The target was a sporulation protein from Nannocystis. Its site, a surface of strands bordered by loops, was engaged by a 115-residue nanobody.

Target sequence: MKFIHRLKSAVGIGTPTLAIEGVVGPVRPGEVLRGTLVLLGGTYEVPVERVLLHFDEQHLTHMVPSGAAPPDRESRRQVAAAELALDAPVLRSGERIVREFALPLPPQLEPSDGPRAYALLAEVPIAGVDPRAELPLDVVA

Starting nanobody: QLQLVESGGGLVQAGGSMRLSCAASRNLDGILVGWHRQAPGKQRELVAKITIGNTGYADSVKGRFTISRDNTKNTVYLQMNSLKVEDTAVYYCAALDFGEGSSYWGQGTQVTVSS

Predicted starting complex, target first:
């Protein structure tokens, strides 16, 4: 059985939120990762331009304990990425913008075995706190 | 901010069983959670991991250890069966926030397996 995953962005009071919906995992190398991005306006209007979408790999053996230096960024890499233009120049208060996406995955993608982990990440650059969403996904052979 | 607290460690005879708990200060939805261990003089190693739809294990513990999650209690468990002296270590719970690149760790719980 495949699960539909929905995750909310980090929240400040009244800020825009971003969700990833309709993604069905696990995924396979060379697959096209499909779903829907839902951007919800907060209590005020902000200019918007695009959504940044990427699929990242990270090795868990390089995680560091709490209070240590940030994780080694060389152990985390984007294995696929897309930039999605938004049709509207502004996200209005309470407005819902929906955007379907298709993100091709590399055919050489390694499975989520042992310490290897993956996530789909989305963010919308705006003035203030960028809405973000993340969805851990397993890659299978 | 996410805080993790491990419990359930102690002394156990080889062949015995033990369950570790990792209690989180808030909901773990969308968070990858893992158990790691560090034996004296060795590097910390991943033992088991759990996502919403899947689990994964190190080869050394497959068939003996089971990771599970109870979302109503914000708690992840590690059931350890058929314990061996080689399983003696401090066991740490960890959570990964991919977006921030941040990891959160508990303080660890000692597991000692005696022959």
């Amino acid at each position: 059985m495949k699960f539909i995953h929905r995750l909310k962005s980090a929240v400040g009071i009244g800020t825009p939120t971003l969700a990833i919906e309709g993604v069905v995992g696990p995924v396979r190398p060379g697959e096209v990762l499909r779903g829907t991005l839902v951007l919800l306006g907060g209590t005020y209007e902000v200019p918007v331009e695009r959504v940044l979408l990427h699929f990242d790999e990270q090795h868990l053996t390089h995680m560091v304990p709490s209070g240590a230096a940030p994780p080694d960024r060389e152990s985390r890499r984007q294995v696929a990425a897309a930039e999605l233009a938004l049709d509207a120049p502004v996200l209005r208060s309470g407005e819902r913008i929906v955007r379907e996406f298709a993100l091709p995955l590399p055919p050489q993608l390694e499975p989520s075995d042992g310490p290897r982990a993956y996530a789909l990440l989305a963010e919308v650059p705006i003035a203030g706190v960028d809405p973000r969403a993340e969805l851990p996904l397993d890659v299978v052979a | 901010q996410l805080q993790l607290v491990e419990s359930g460690g102690g002394l156990v005879q080889a062949g015995g069983s033990m369950r570790l708990s990792c209690a989180a200060s808030r909901n773990l939805d969308g968070i990858l959670v893992g158990w790691h261990r560090q034996a004296p003089g060795k590097q910390r190693e991943l033992v088991a991991k759990i996502t919403i739809g899947n689990t994964g294990y190190a080869d050394s513990v497959k068939g003996r250890f089971t990771i599970s999650r109870d979302n109503t209690k914000n708690t992840v468990y590690l059931q350890m069966n058929s314990l061996k002296v080689e399983d003696t270590a401090v066991y740490y719970c960890a959570a990964l926030d991919f977006g921030e690149g941040s990891s959160y760790w508990g303080q660890g719980t000692q597991v000692t397996v005696s022959s």

Initially, the nanobody's CDR3 lay against target Gln58, Met63 and Ala117 to Ala119, while CDR2 reached target Asp138 and several side chains gathered around target Leu60. Numbering is sequential along each chain and follows no antibody scheme. All structures were predicted, and the binding outcomes were computed from them rather than measured. Each variant was built on and compared with the incumbent, the best design so far.

## Variant 1: L96F

L96F enlarged CDR3 Leu96, which rested against target Gln58 and Met63. Predicted binding strength was lower than for the starting design. No reliable pose emerged, but the rigid ring may have fitted this arrangement poorly.

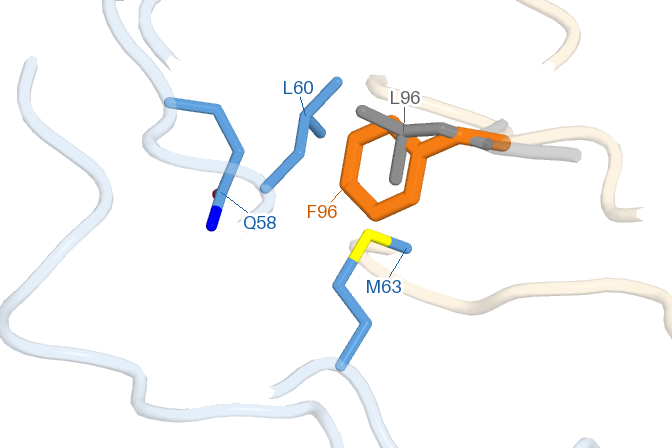
L96F beside target Gln58, Leu60 and Met63, with the old side chain gray, the new one orange and target residues blue. Throughout, dashed lines are the polar contacts of just the one model drawn; the text goes by what most predictions agree on, which may be fewer bonds.

## Variant 2: L32V and G101I

L32V shortened a CDR1 side chain touching target Leu60, and G101I replaced a CDR3 glycine that grazed target Arg76. The pair was expected to weaken binding. The complex could not be modelled with confidence, leaving the cause unresolved.

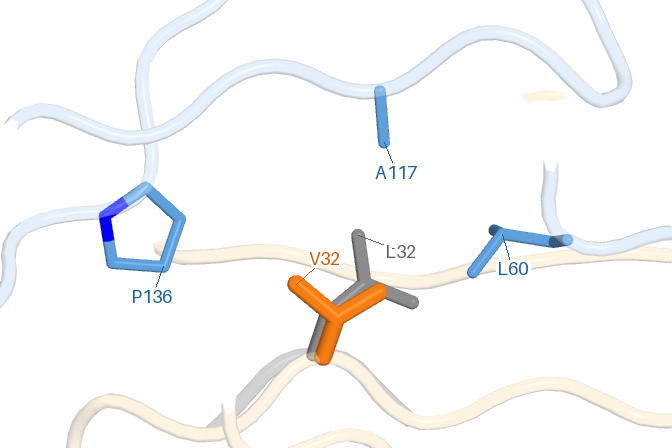
L32V with target Leu60, Ala117 and Pro136.

## Variant 3: D97M and S103D

In CDR3, D97M removed a negative charge near target Glu134, while S103D replaced a serine that contacted target Met63 and hydrogen-bonded to the Val64 backbone. Modelled binding was about on par with the incumbent, which was retained. The pose was uncertain, and offsetting effects could not be excluded.

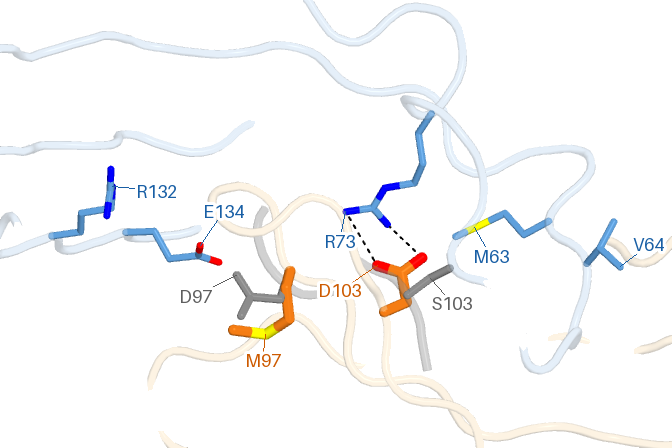
S103D and D97M with target Met63, Val64, Arg132 and Glu134.

## Variant 4: N54G and L96F

N54G removed a CDR2 side chain hydrogen-bonded to target Asp138, and L96F again replaced the leucine against target Gln58 and Met63. Predicted binding strength was far higher, and this variant became the incumbent.

The pose shifted. Phe96 lay against target Leu60 and Met63, while binder Leu46 and Lys49 left Leu60. Binder Ile52 moved from target His5 to Leu135 and Leu137, and binder Phe98 gained target Pro136. Since L96F alone had been unfavorable, the flexible Gly54, now scarcely touching Asp138, may have permitted an orientation that accommodated the ring.

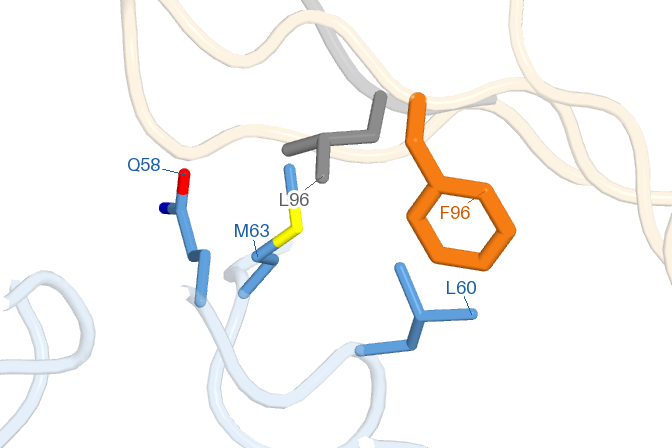
L96F with target Gln58, Leu60 and Met63.

## Variant 5: Y104D

Y104D replaced a CDR3 tyrosine lying against target Ser66. It was expected to tighten binding and was carried forward. Asp104 hydrogen-bonded to Ser66, as did the backbone of binder Ser103. A short hydrogen-bond acceptor apparently suited this polar loop residue better than a bulky ring.

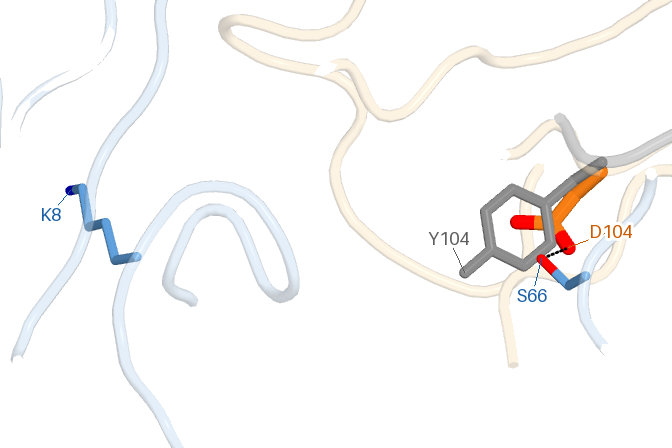
Y104D with target Lys8 and Ser66.

## Variant 6: F98T

F98T replaced the CDR3 phenylalanine nestled among target Gln58, Met63, Ala117, Tyr118, Ala119 and Pro136. Modelled binding was far worse than the incumbent's. No dependable pose was obtained, but threonine was probably too small and polar to fill this pocket.

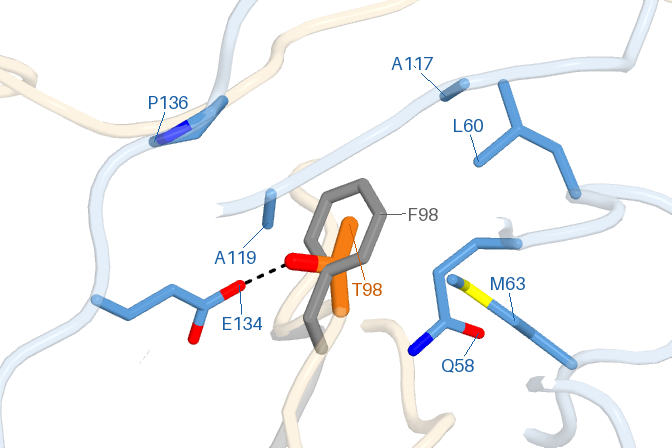
F98T with target Gln58, Met63, Ala117, Ala119 and Pro136.

## Variant 7: K49R and S103T

K49R altered a CDR2 lysine hydrogen-bonded to the backbone of target Gly114 and Arg116. S103T added a methyl group to a serine whose backbone paired with target Val64 and Ser66. Predicted binding strength fell. Those bonds persisted and Arg49 gained a salt bridge to target Asp138, but binder Leu32 lost target Leu60. The lost packing may have outweighed the new charge pair.

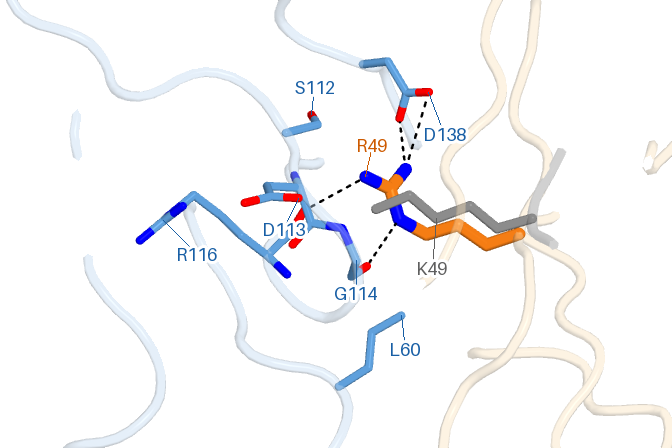
K49R with target Gly114, Arg116 and Asp138.

## Variant 8: F96L and G101S

F96L removed the ring against target Leu60 and Met63, and G101S replaced a glycine whose backbone bonded to target Val64. Together they were expected to weaken binding greatly. Those contacts survived and Ser101 added a hydrogen bond to target Gln58, but the pose shifted. Binder Leu32, Ile52 and Phe98 lost target Leu60, Leu135 and Met63, respectively. New salt bridges elsewhere apparently could not replace this hydrophobic packing.

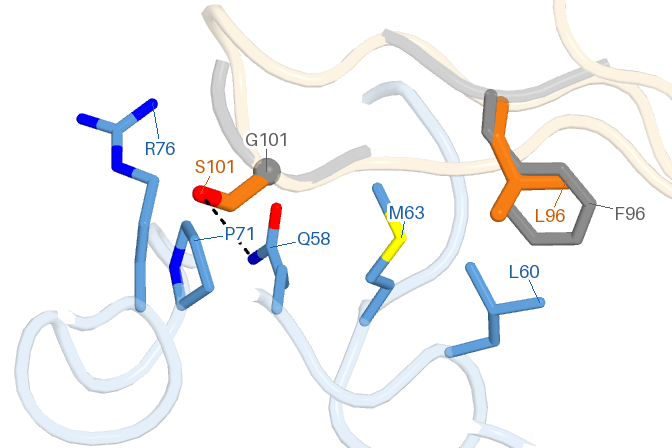
G101S and F96L with target Gln58, Leu60, Met63 and Pro71.

## Variant 9: D97S and S102A

D97S removed the acid near target Glu134, and S102A trimmed a CDR3 serine that brushed target Arg6, Met63, Val64 and Ser66. Computed binding was far worse than the incumbent's. Both new residues made only marginal contact, while binder Phe98 lost target Met63 and binder Gly101 lost its bond to target Val64. One or both original residues may have helped shape the loop.

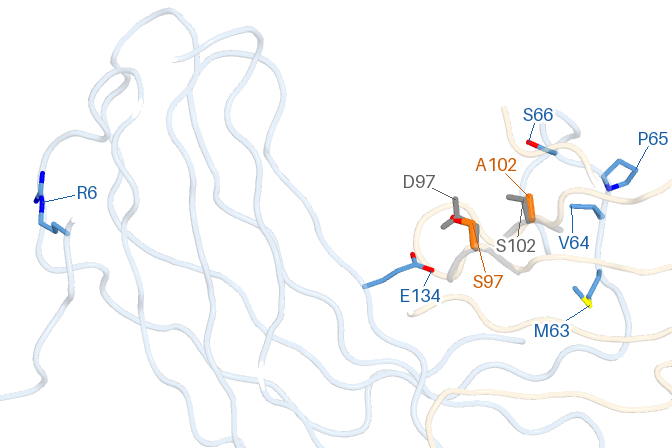
S102A and D97S with target Val64, Pro65 and Glu134.

## Variant 10: F98H and S102P

F98H changed the ring seated against target Met63 and Ala117 to Ala119, and S102P replaced the serine skimming the target's Val64 loop. Predicted binding strength was far lower, with no trustworthy pose. Histidine's polarity, proline's backbone constraint or both could have been responsible.

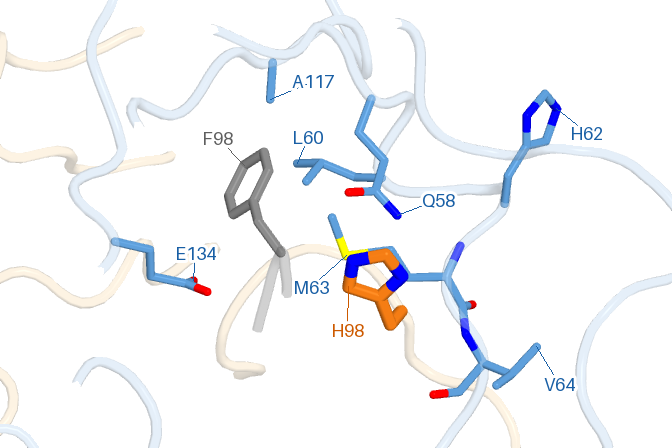
F98H, laid onto the incumbent's pose, with target Gln58, Leu60, Met63 and Ala117.

## Variant 11: D97N and S103G

D97N neutralized the charge near target Glu134, and S103G removed the side chain where the binder backbone paired with target Val64 and Ser66. The pair was expected to make binding much weaker. Asn97 hardly touched Glu134, and Gly103 kept the pairing but lost an additional bond to Ser66. Binder Thr51 and Ile52 lost packing against target Pro136 and Leu135, respectively. A looser CDR3 may have cost more than any relief of repulsion gained.

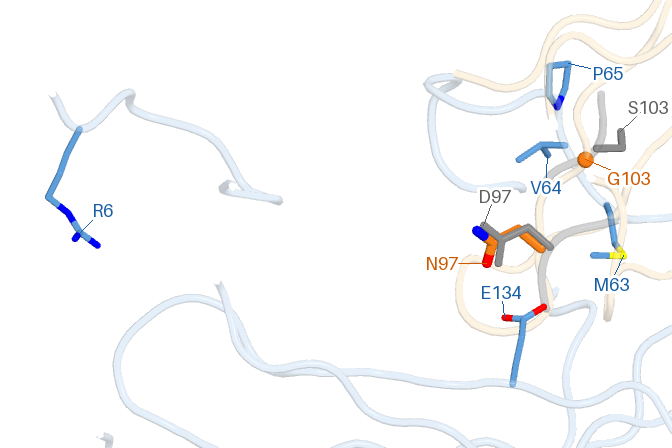
S103G and D97N with target Met63, Val64 and Glu134.

## Variant 12: F98V and E100N

F98V shrank the residue filling the pocket beside target Ala117, and E100N replaced a CDR3 glutamate with no stable target contact. Modelled binding was much worse than the incumbent's. Val98 still reached target Gln58, Met63 and Ala119 but lost Ala117, Tyr118, Pro136 and a backbone bond to Arg76. Asn100 only grazed the target, so an underfilled pocket seemed the likelier cause.

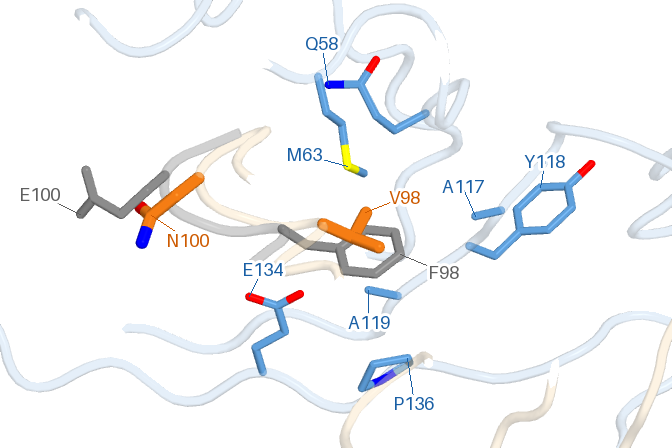
F98V and E100N with target Gln58, Met63, Ala117, Tyr118 and Pro136.

## Variant 13: T51N

T51N replaced a CDR2 threonine that lay against target Pro136 and Asp138 and hydrogen-bonded to the latter. Predicted binding strength was lower than the incumbent's. Asn51 kept the bond but lost the packing, suggesting that threonine's branched shape and methyl group mattered.

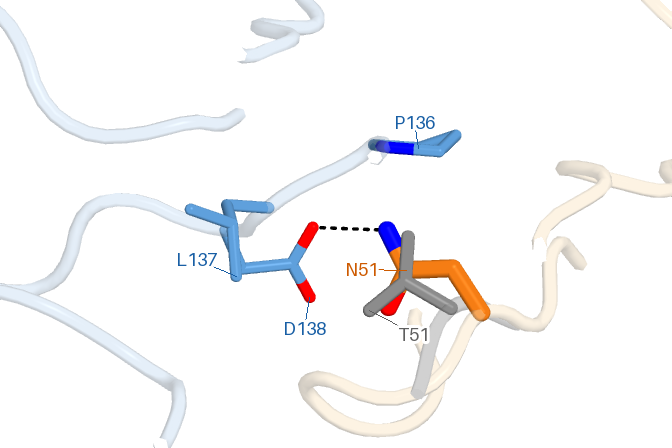
T51N with target Pro136, Leu137 and Asp138.

## Variant 14: S103D

S103D, now alone, placed an acid where the binder backbone paired with target Val64 and Ser66. It was expected to weaken binding greatly. The pose shifted, Asp103 held no lasting contact, and binder Gly101 also lost its bond to Val64. Aspartate probably disrupted the close backbone pairing, which the starting design had lacked when it tolerated S103D alongside D97M.

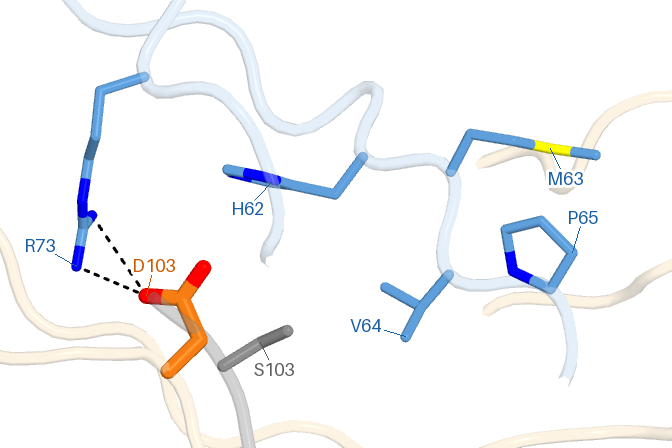
S103D with target Met63, Val64 and Pro65.

## Variant 15: G30K and G53Y

G30K replaced a CDR1 glycine loosely touching target Glu134 to Pro136, and G53Y replaced a CDR2 glycine skimming target Gly25, Pro26 and Asp138. Computed binding was better than the incumbent's, and both substitutions were kept.

Lys30 hydrogen-bonded to the backbone of target Ile20 and lay against Leu135, which binder Ile52 relinquished. Tyr53 bonded to the backbone of target Val23 and covered Val23 to Pro26, Leu135 and Leu137. The pair probably helped by extending the interface across a largely unused hydrophobic patch, although their contributions were not separated.

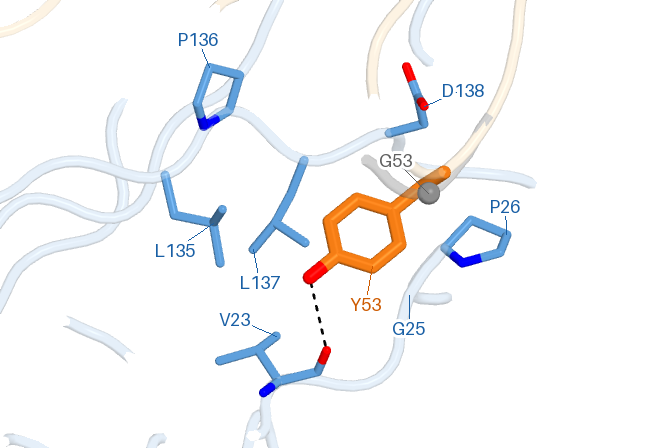
G53Y with target Val23, Gly25, Pro26, Leu135 and Leu137.

## Variant 16: G54K and F98Y

G54K replaced the glycine whose backbone bonded to target Asp138, and F98Y added a hydroxyl to the ring against target Ala117 to Ala119. Predicted binding strength was far lower, and the pose was unresolved. The pocket may have rejected the hydroxyl, or CDR2 may have needed glycine's flexibility.

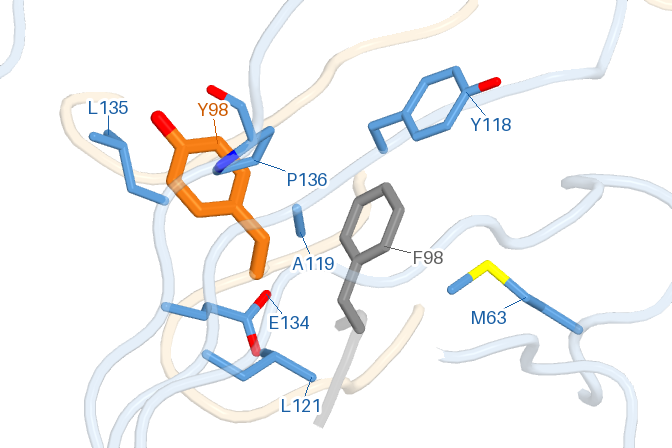
F98Y, laid onto the incumbent's pose, with target Met63, Tyr118, Ala119 and Pro136.

## Variant 17: G101F and D104N

G101F enlarged the glycine paired with the backbone of target Val64, and D104N neutralized the aspartate bonded to target Ser66. These were expected to make binding much weaker. Phe101 traded its backbone bond for packing against target Gln58, Pro70 and Arg76, while Asn104 scarcely reached Ser66. Binder Gly99 and Ser103 lost backbone bonds to target Arg76 and Ser66, respectively. The new packing apparently did not compensate for the eroded hydrogen bonding.

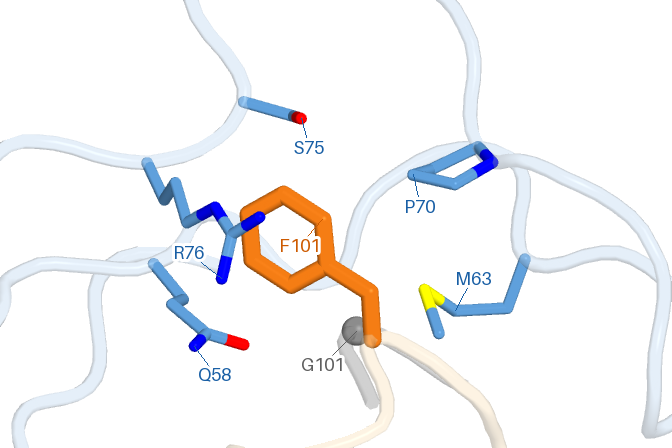
G101F with target Gln58, Pro70 and Arg76.

## The final design and what the predictions favored

Variant 15 was the best design overall. It carried G30K, G53Y, N54G, L96F and Y104D, had a confidently modelled interface, and was predicted to bind far better than the starting nanobody.

Final sequence: QLQLVESGGGLVQAGGSMRLSCAASRNLDKILVGWHRQAPGKQRELVAKITIYGTGYADSVKGRFTISRDNTKNTVYLQMNSLKVEDTAVYYCAAFDFGEGSSDWGQGTQVTVSS

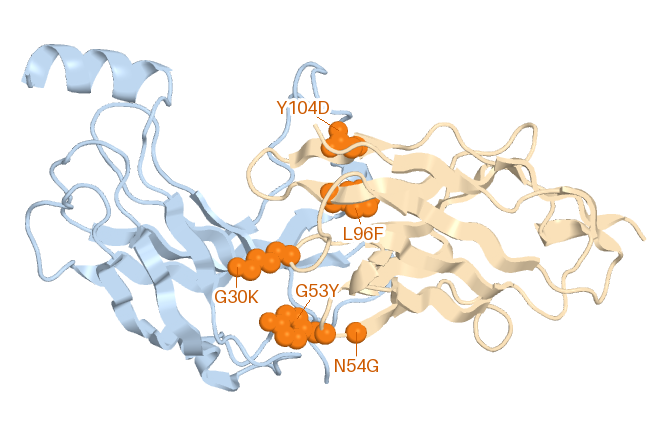
The final complex, with the target pale blue, the binder pale orange and side chains that differ from the start as orange spheres.

The predictions favored aromatic side chains on the target's nonpolar surfaces: binder Phe98 in the pocket lined by target Met63, Ala117 to Ala119 and Pro136, and binder Phe96, accompanied by Gly54, against target Leu60 and Met63. Binder Tyr53 and Lys30 together extended this packing around target Leu135, with their polar tips bonded to the target backbone.

Around this core, the favored binder had Lys49 donating hydrogen bonds to the target backbone, Thr51 at target Asp138 and Asp104 at target Ser66. Its small Gly101 and Ser103 allowed backbone pairing with target Val64 and Ser66.

The predictions disfavored every variant that replaced binder Phe98, as well as aspartate at position 103 once that pairing had formed. In the improved pose, variants that changed binder Asp97 or Gly101 also fared poorly, although each carried a second substitution. New salt bridges brought no net gain when hydrophobic packing was lost.